The target is a universal stress protein from Nitrososphaerota, possibly a single domain of it. The site combines the edge of its C-terminal strand, a neighboring helix and the N-terminal loop.

Target sequence: MGLFENILVPIDGSSTSLRALNSAIEIAQMSGAEITILHVIPAVEESVKTRVAKFEKQLEQQGKDILDDAAVVAKKQKIKYKTSLVRDSPGHAIVRLAKKGKFDHVVMSTTGAGSAKDDMLGSVSNYVVHKAEIPVYLIR

Starting 82-residue minibinder: MEEVINLRKFKAKGKGDRVIYAIIYKRPGYFEIEVYDEGGPTGVFVVYNEKQVEEVLELLLKLAKRRNLSFVVVEVEARRER

Modelled complex:
Amino acid sequence: MGLFENILVPIDGSSTSLRALNSAIEIAQMSGAEITILHVIPAVEESVKTRVAKFEKQLEQQGKDILDDAAVVAKKQKIKYKTSLVRDSPGHAIVRLAKKGKFDHVVMSTTGAGSAKDDMLGSVSNYVVHKAEIPVYLIR
Amino acid sequence: MEEVINLRKFKAKGKGDRVIYAIIYKRPGYFEIEVYDEGGPTGVFVVYNEKQVEEVLELLLKLAKRRNLSFVVVEVEARRER
Repeated sequence: MGLFENILVPIDGSSTSLRALNSAIEIAQMSGAEITILHVIPAVEESVKTRVAKFEKQLEQQGKDILDDAAVVAKKQKIKYKTSLVRDSPGHAIVRLAKKGKFDHVVMSTTGAGSAKDDMLGSVSNYVVHKAEIPVYLIR
Repeated sequence: MEEVINLRKFKAKGKGDRVIYAIIYKRPGYFEIEVYDEGGPTGVFVVYNEKQVEEVLELLLKLAKRRNLSFVVVEVEARRER
């Protein structure tokens, strides 16, 4: 109902994504919102999964570490939070979760790891702004 | 159905000359609210109606008061501001 009750916060461990997390935490401190801190592990095709299984386990562990670090920050700030690790493409995961209707808005960085530096919006944030159909706060 | 946003209720005077300011752009079908502080642009809200604009402004006003900063809002209607 209100814009600041349930917030989705995608992070990838980059400094820009962590600035987005800190902004979302401050919003939660002022509003009482619950934040869901999301990390997305790239999905791979079934045909190659066996050949890259070690790499996928490394990505899963890195994602868990990213979320654990974020949880330490959120816990210290005494806000309501959850963490979520999903396997998908980042833009698709964010839009899918937004469309399930359980979030009021998304807080995310304008760029992520691997995004072109000269873009105003990275490919993930651009996709989300155009597809999510709920408000988005883009952190520079 | 949503009325003109009363921007006068979204202001604060803090200590010194430090400011959070918001610039509201009305676009076809949505609004952008650019947020700035002393370090420059901090972010952009993309929202879809005047009630959401007001909710953002209320949040930014709270943020400014919490940081003891002034808060200034500008609505950009290019035909009036320029």

The binder's third strand pairs with the target's, making backbone hydrogen bonds from T42, V44 and V46 to target R140, L138 and V136, respectively. The binder's helix lies against target L3, F4, E26, I27, Q29 and M30. All structures and binding effects here are computed, with nothing measured at the bench. Mutations always refer to the binder and are made on the current lead, initially the starting design.

## Variant 1: positions 44, 48, 62 and 66

V44I, Y48F, K62V and R66K are together expected to make little difference, so the lead stands. I44 keeps the backbone bond to target L138. Just past the strand, F48 adds target E133 to the tyrosine's contacts with I134 and P135, and binder F45 gains target H105. On the helix, V62 and K66 lose the hydrogen bonds to the target's M30 backbone and Q29. Gains and losses may cancel.

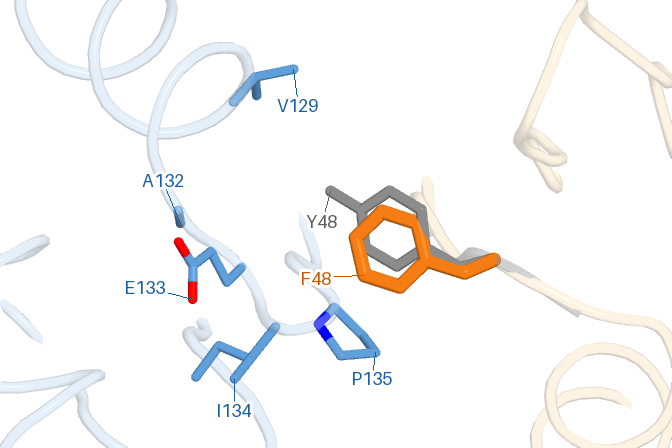
Y48F beside target E133, I134 and P135, with the old side chain gray, the new one orange and target residues blue. The close-ups each come from a single predicted structure, whose polar contacts are dashed; the text counts only contacts that most of the models share.

## Variant 2: positions 44, 45, 55 and 66

V44T, F45T, E55H and R66N are predicted to destabilize the complex severely and are dropped. No reliable pose emerges, so explanations must rest on the old contacts. Threonine probably cannot replace the F45 ring against target F4 and Y137, and histidine may lose E55's hydrogen bond to the target's L3 backbone.

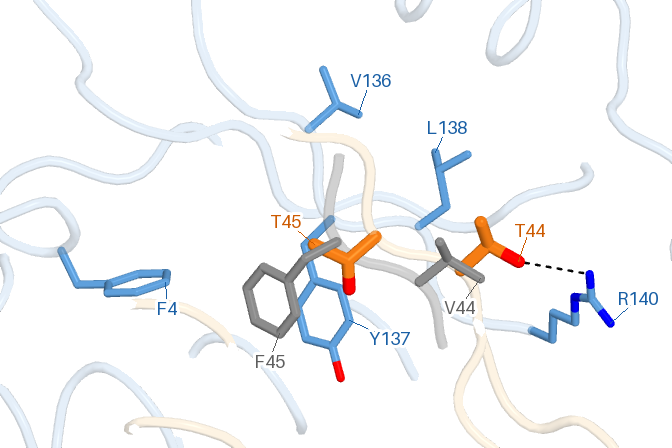
V44T and F45T with target F4, V136, Y137, L138 and R140.

## Variant 3: positions 43 and 47

G43F with V47L is expected to hurt badly, and the binder can no longer be placed with confidence. G43 lies within the pairing strand, just grazing target Y137 through R140, so there may be no room for a ring. Leucine could also disturb V47's fit against target P135. Neither is kept.

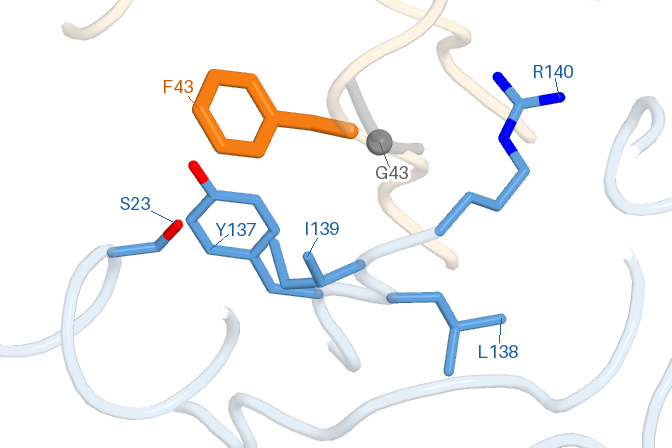
G43F near target S23 and Y137 through R140.

## Variant 4: positions 42, 55, 62 and 67

Combining T42L, E55Y, K62W and R67Y brings a large predicted destabilization, and the lead stays. The binding mode becomes uncertain. Aromatics replace helix residues that bonded to the target's L3 and M30 backbones and formed a salt bridge with its E26, plausibly trading specific polar contacts for awkward bulk.

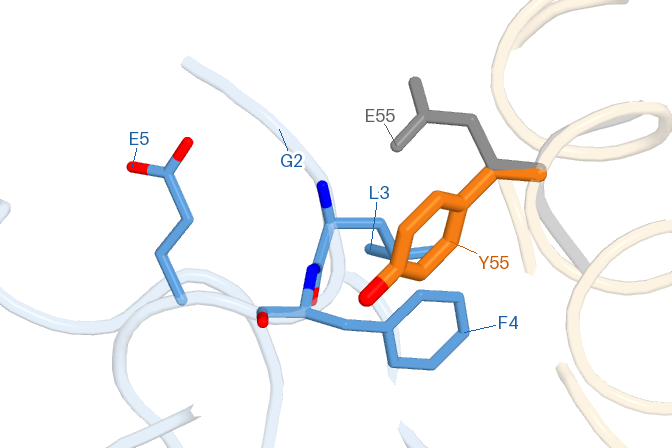
E55Y near target G2, L3, F4 and E5, with the variant laid onto the earlier design's pose.

## Variant 5: positions 35, 42, 52 and 66

V35Y, T42Y, Q52F and R66Y are expected to hurt greatly and are discarded. With no dependable pose, crowding is only a guess. V35, on the second strand, merely brushed target Y137, as the helix's Q52 did target L3 and P135, but light contact need not mean space for a ring.

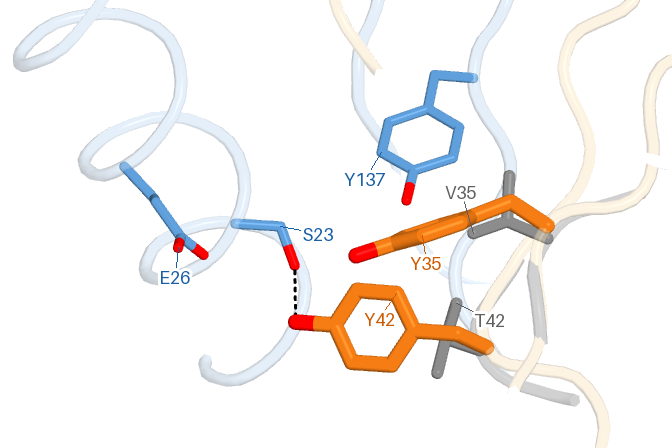
T42Y and V35Y with target S23, E26 and Y137.

## Variant 6: positions 59 and 63

With L59M and L63K, predicted stability is essentially unchanged, as is the lead. Methionine preserves leucine's packing against target F4, I27 and M30. Lysine still lies against target E26 and M30 and adds a salt bridge to E26. That may be worth little because binder R67 already pairs with this glutamate.

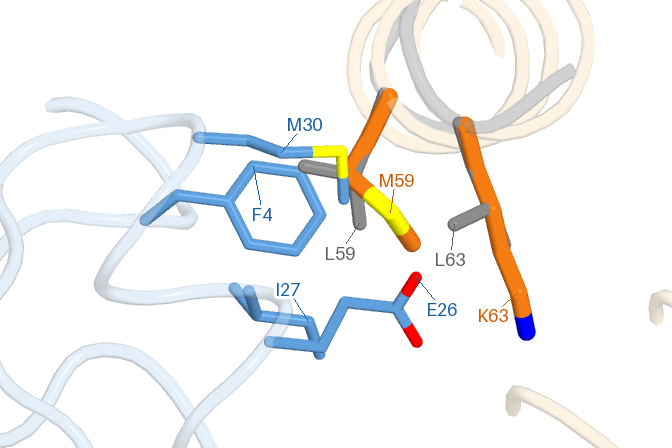
L59M and L63K facing target F4, E26, I27 and M30.

## Variant 7: positions 52 and 67

Q52L plus R67K is predicted to destabilize the complex and is not adopted. L52 makes fuller contact with target L3 than glutamine did, and K67 retains the E26 salt bridge. However, binder K62 loses its hydrogen bond to the target's M30 backbone. A small helix shift could be responsible, though the contacts do not settle it.

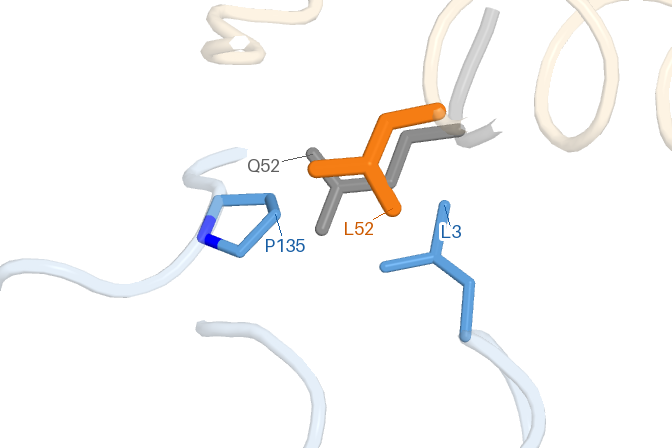
Q52L beside target L3 and P135.

## Variant 8: positions 44, 46, 52 and 55

V44Y, V46L, Q52W and E55A are expected to hurt substantially, leaving no convincing pose and the same lead. The valines paired with target L138 and V136. Backbone bonds need no particular side chain, but these replacements may fit poorly beside them. Alanine also removes the carboxylate available to the target's L3 backbone.

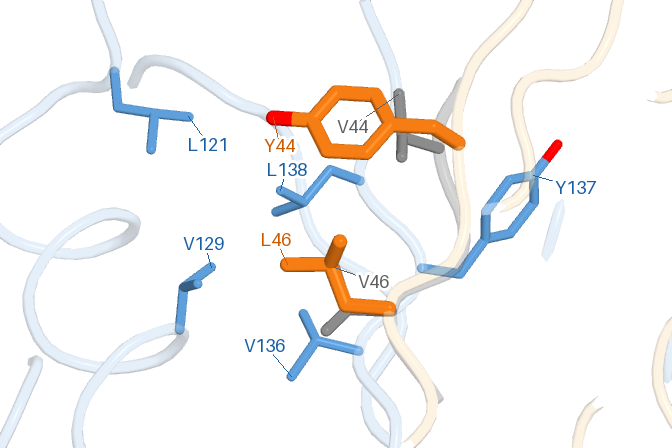
V44Y and V46L with target L121, V129, V136, Y137 and L138.

## Variant 9: positions 45 and 62

F45Y and K62L are expected to hurt, so both are left behind. Y45 keeps target Y137 but loses F4, perhaps because its hydroxyl suits that hydrophobic spot poorly. L62 packs against target M30 instead of hydrogen bonding to it. Binder V46 gains target V129, but Y48 loses target P135 and E55 loses its bond to target L3, suggesting a wider shift.

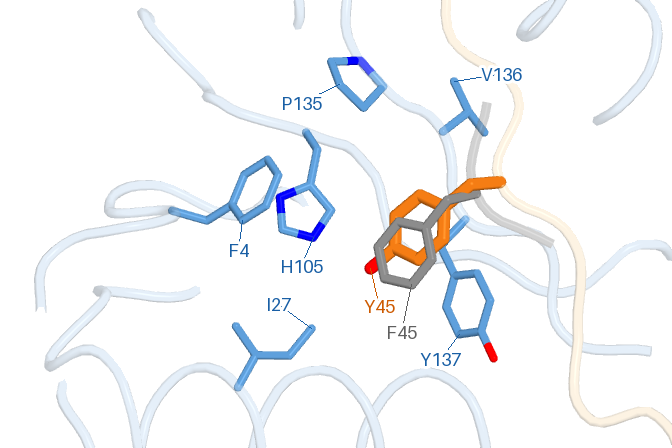
F45Y among target F4, I27, H105, P135, V136 and Y137.

## Variant 10: positions 42 and 63

T42V and L63I are predicted to stabilize the complex, and this becomes the current lead. The contacts do not explain it: V42 keeps the backbone bond to target R140, and I63 keeps target E26 and M30. Valine has threonine's shape without the hydroxyl and may suit the neighborhood of target Y137, but neither mutation is tested alone.

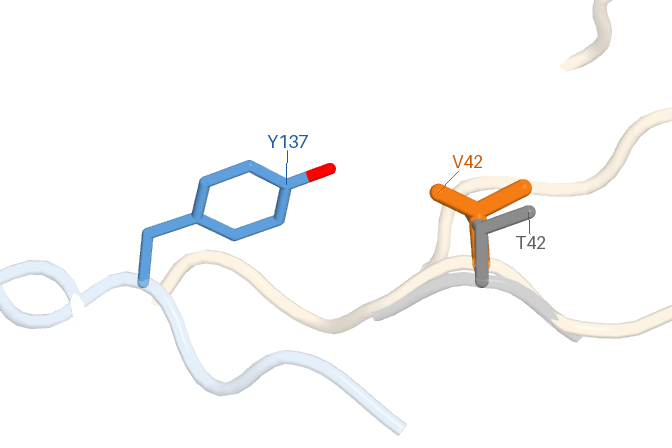
T42V next to target Y137.

## Variant 11: positions 31, 42, 46 and 48

F31Y, V42I, V46I and Y48F are expected to be roughly neutral and are not carried forward. Position 31, on the second strand, makes no consistent target contact either way. I42 and I46 preserve the strand pairing, I46 reaches target V129, and F48 again adds target E133. More contact does not guarantee a better prediction.

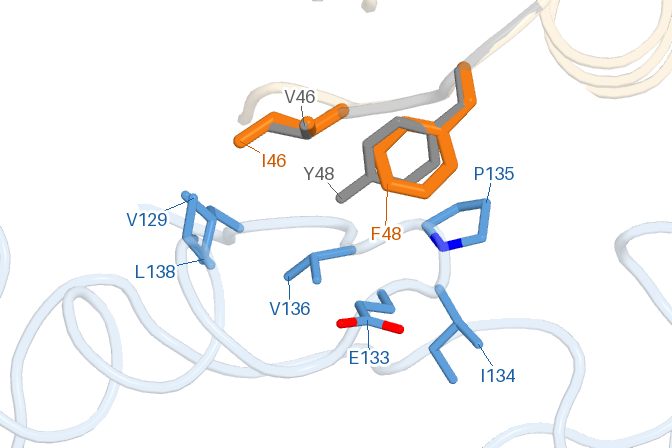
Y48F and V46I with target V129, E133 through V136, and L138.

## Variant 12: positions 45, 48, 52 and 55

F45M, Y48R, Q52L and E55L are predicted to destabilize the complex sharply and are set aside. No pose is trustworthy. The rings that met target F4, Y137, I134 and P135 are gone, and leucine cannot supply E55's side-chain hydrogen bonding near target L3. Any of these losses could contribute.

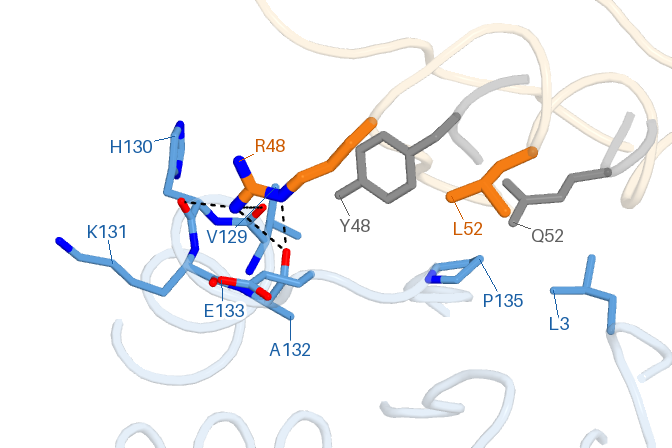
Y48R and Q52L near target L3, V129 through E133, and P135.

## Variant 13: positions 20 and 23

I20M with I23K is expected to help, and both join the lead. These first-strand positions have no sustained contact with the target before or after. An indirect effect on the binder's fold is possible, but the interface offers no explanation.

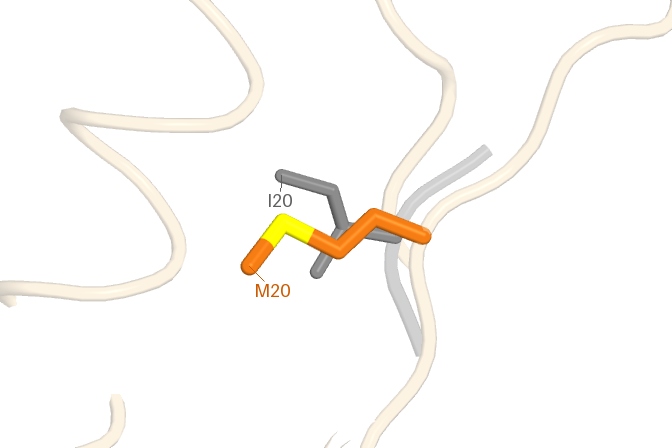
I20M, with no target residue close enough to draw.

## Variant 14: positions 1, 41, 46 and 69

M1L, P41L, V46I and L69M are predicted to stabilize the complex and all enter the lead. Loop positions 1 and 69 make no steady target contact. L41 packs against target R140 as proline did. I46 keeps its backbone bond to target V136 and adds hydrophobic contact with V129. That could contribute, but V46I also appeared in neutral variant 11, so the credit belongs to the set.

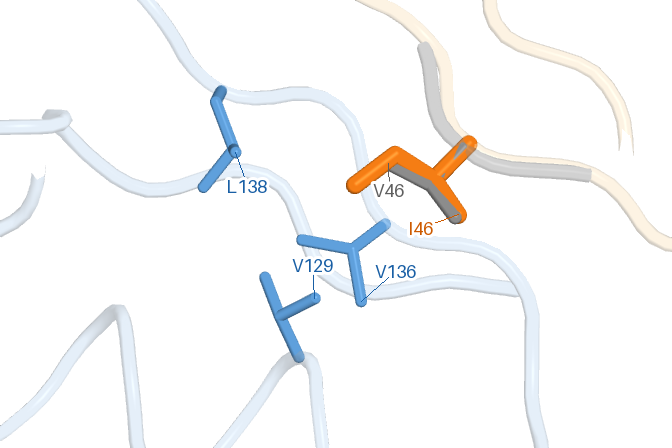
V46I beside target V129, V136 and L138.

## Variant 15: positions 43, 47, 52 and 63

G43P, V47M, Q52T and I63F are expected to hurt heavily, and the lead is retained. No credible pose remains. Proline lacks a backbone NH and restricts the chain, so it probably distorts the pairing strand. Methionine and phenylalanine may also crowd target P135 and E26, where V47 and I63 sat.

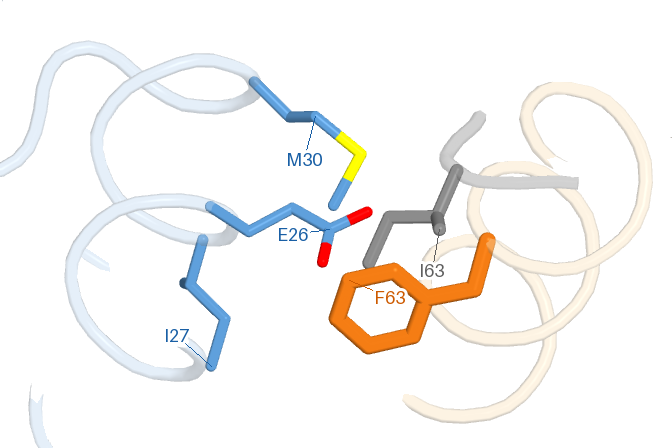
I63F facing target E26, I27 and M30.

## Variant 16: positions 45, 52, 56 and 67

For F45E, Q52N, V56E and R67I, the prediction is strong destabilization, so none is kept. The pose is again unresolved. F45 packed against target F4 and Y137, and the helix's V56 skimmed target L3 and F4, so glutamates would likely bury charge among hydrophobic groups. Isoleucine cannot form R67's salt bridge to target E26.

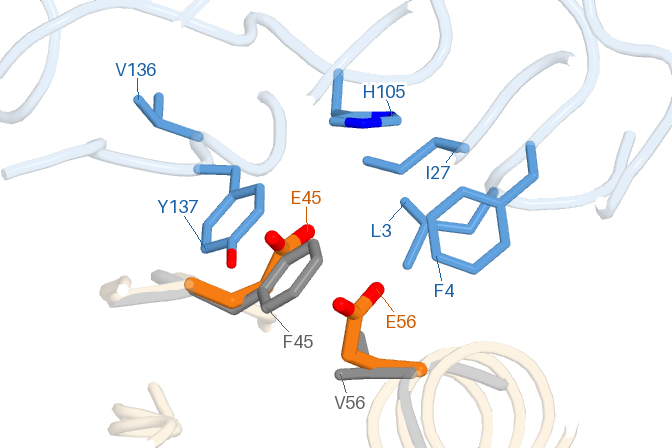
F45E and V56E near target L3, F4, I27, H105, V136 and Y137, with the variant laid onto the earlier design's pose.

## The resulting design

The best design is variant 14, carrying M1L, I20M, I23K, P41L, T42V, V46I, L63I and L69M. It has a confidently modelled interface and is predicted to form a much more stable complex than the starting design.

Final sequence: LEEVINLRKFKAKGKGDRVMYAKIYKRPGYFEIEVYDEGGLVGVFIVYNEKQVEEVLELLLKIAKRRNMSFVVVEVEARRER

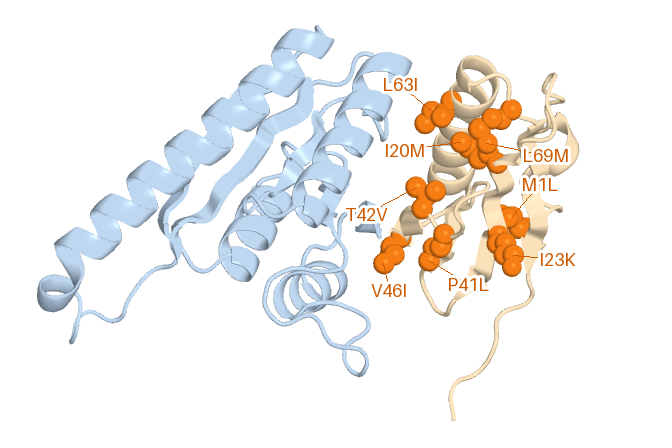
The final complex, with the target pale blue, the binder pale orange and side chains that differ from the start as orange spheres.

## What this target wants

Since mutations came in groups, individual preferences are inferences. The predictions favor an intact strand pairing with target R140, L138 and V136, using valine or isoleucine at binder positions 42, 44 and 46. They favor keeping G43 small, F45 against target F4 and Y137, V47 against P135, and an aromatic at 48 over I134 and P135.

On the helix, they favor E55 bonding to the target's L3 backbone, leucine or methionine at 59 against F4 and I27, isoleucine at 63, and R67 paired with target E26. The hydrogen bonds from binder K62 and R66 look less essential, as the final design does without them.

Avoid proline or new aromatic bulk in the pairing strand, added rings along the helix, and charge near target F4. Every variant that replaces F45, Q52, E55 or R67 is predicted to bind less well, so those are best left in place.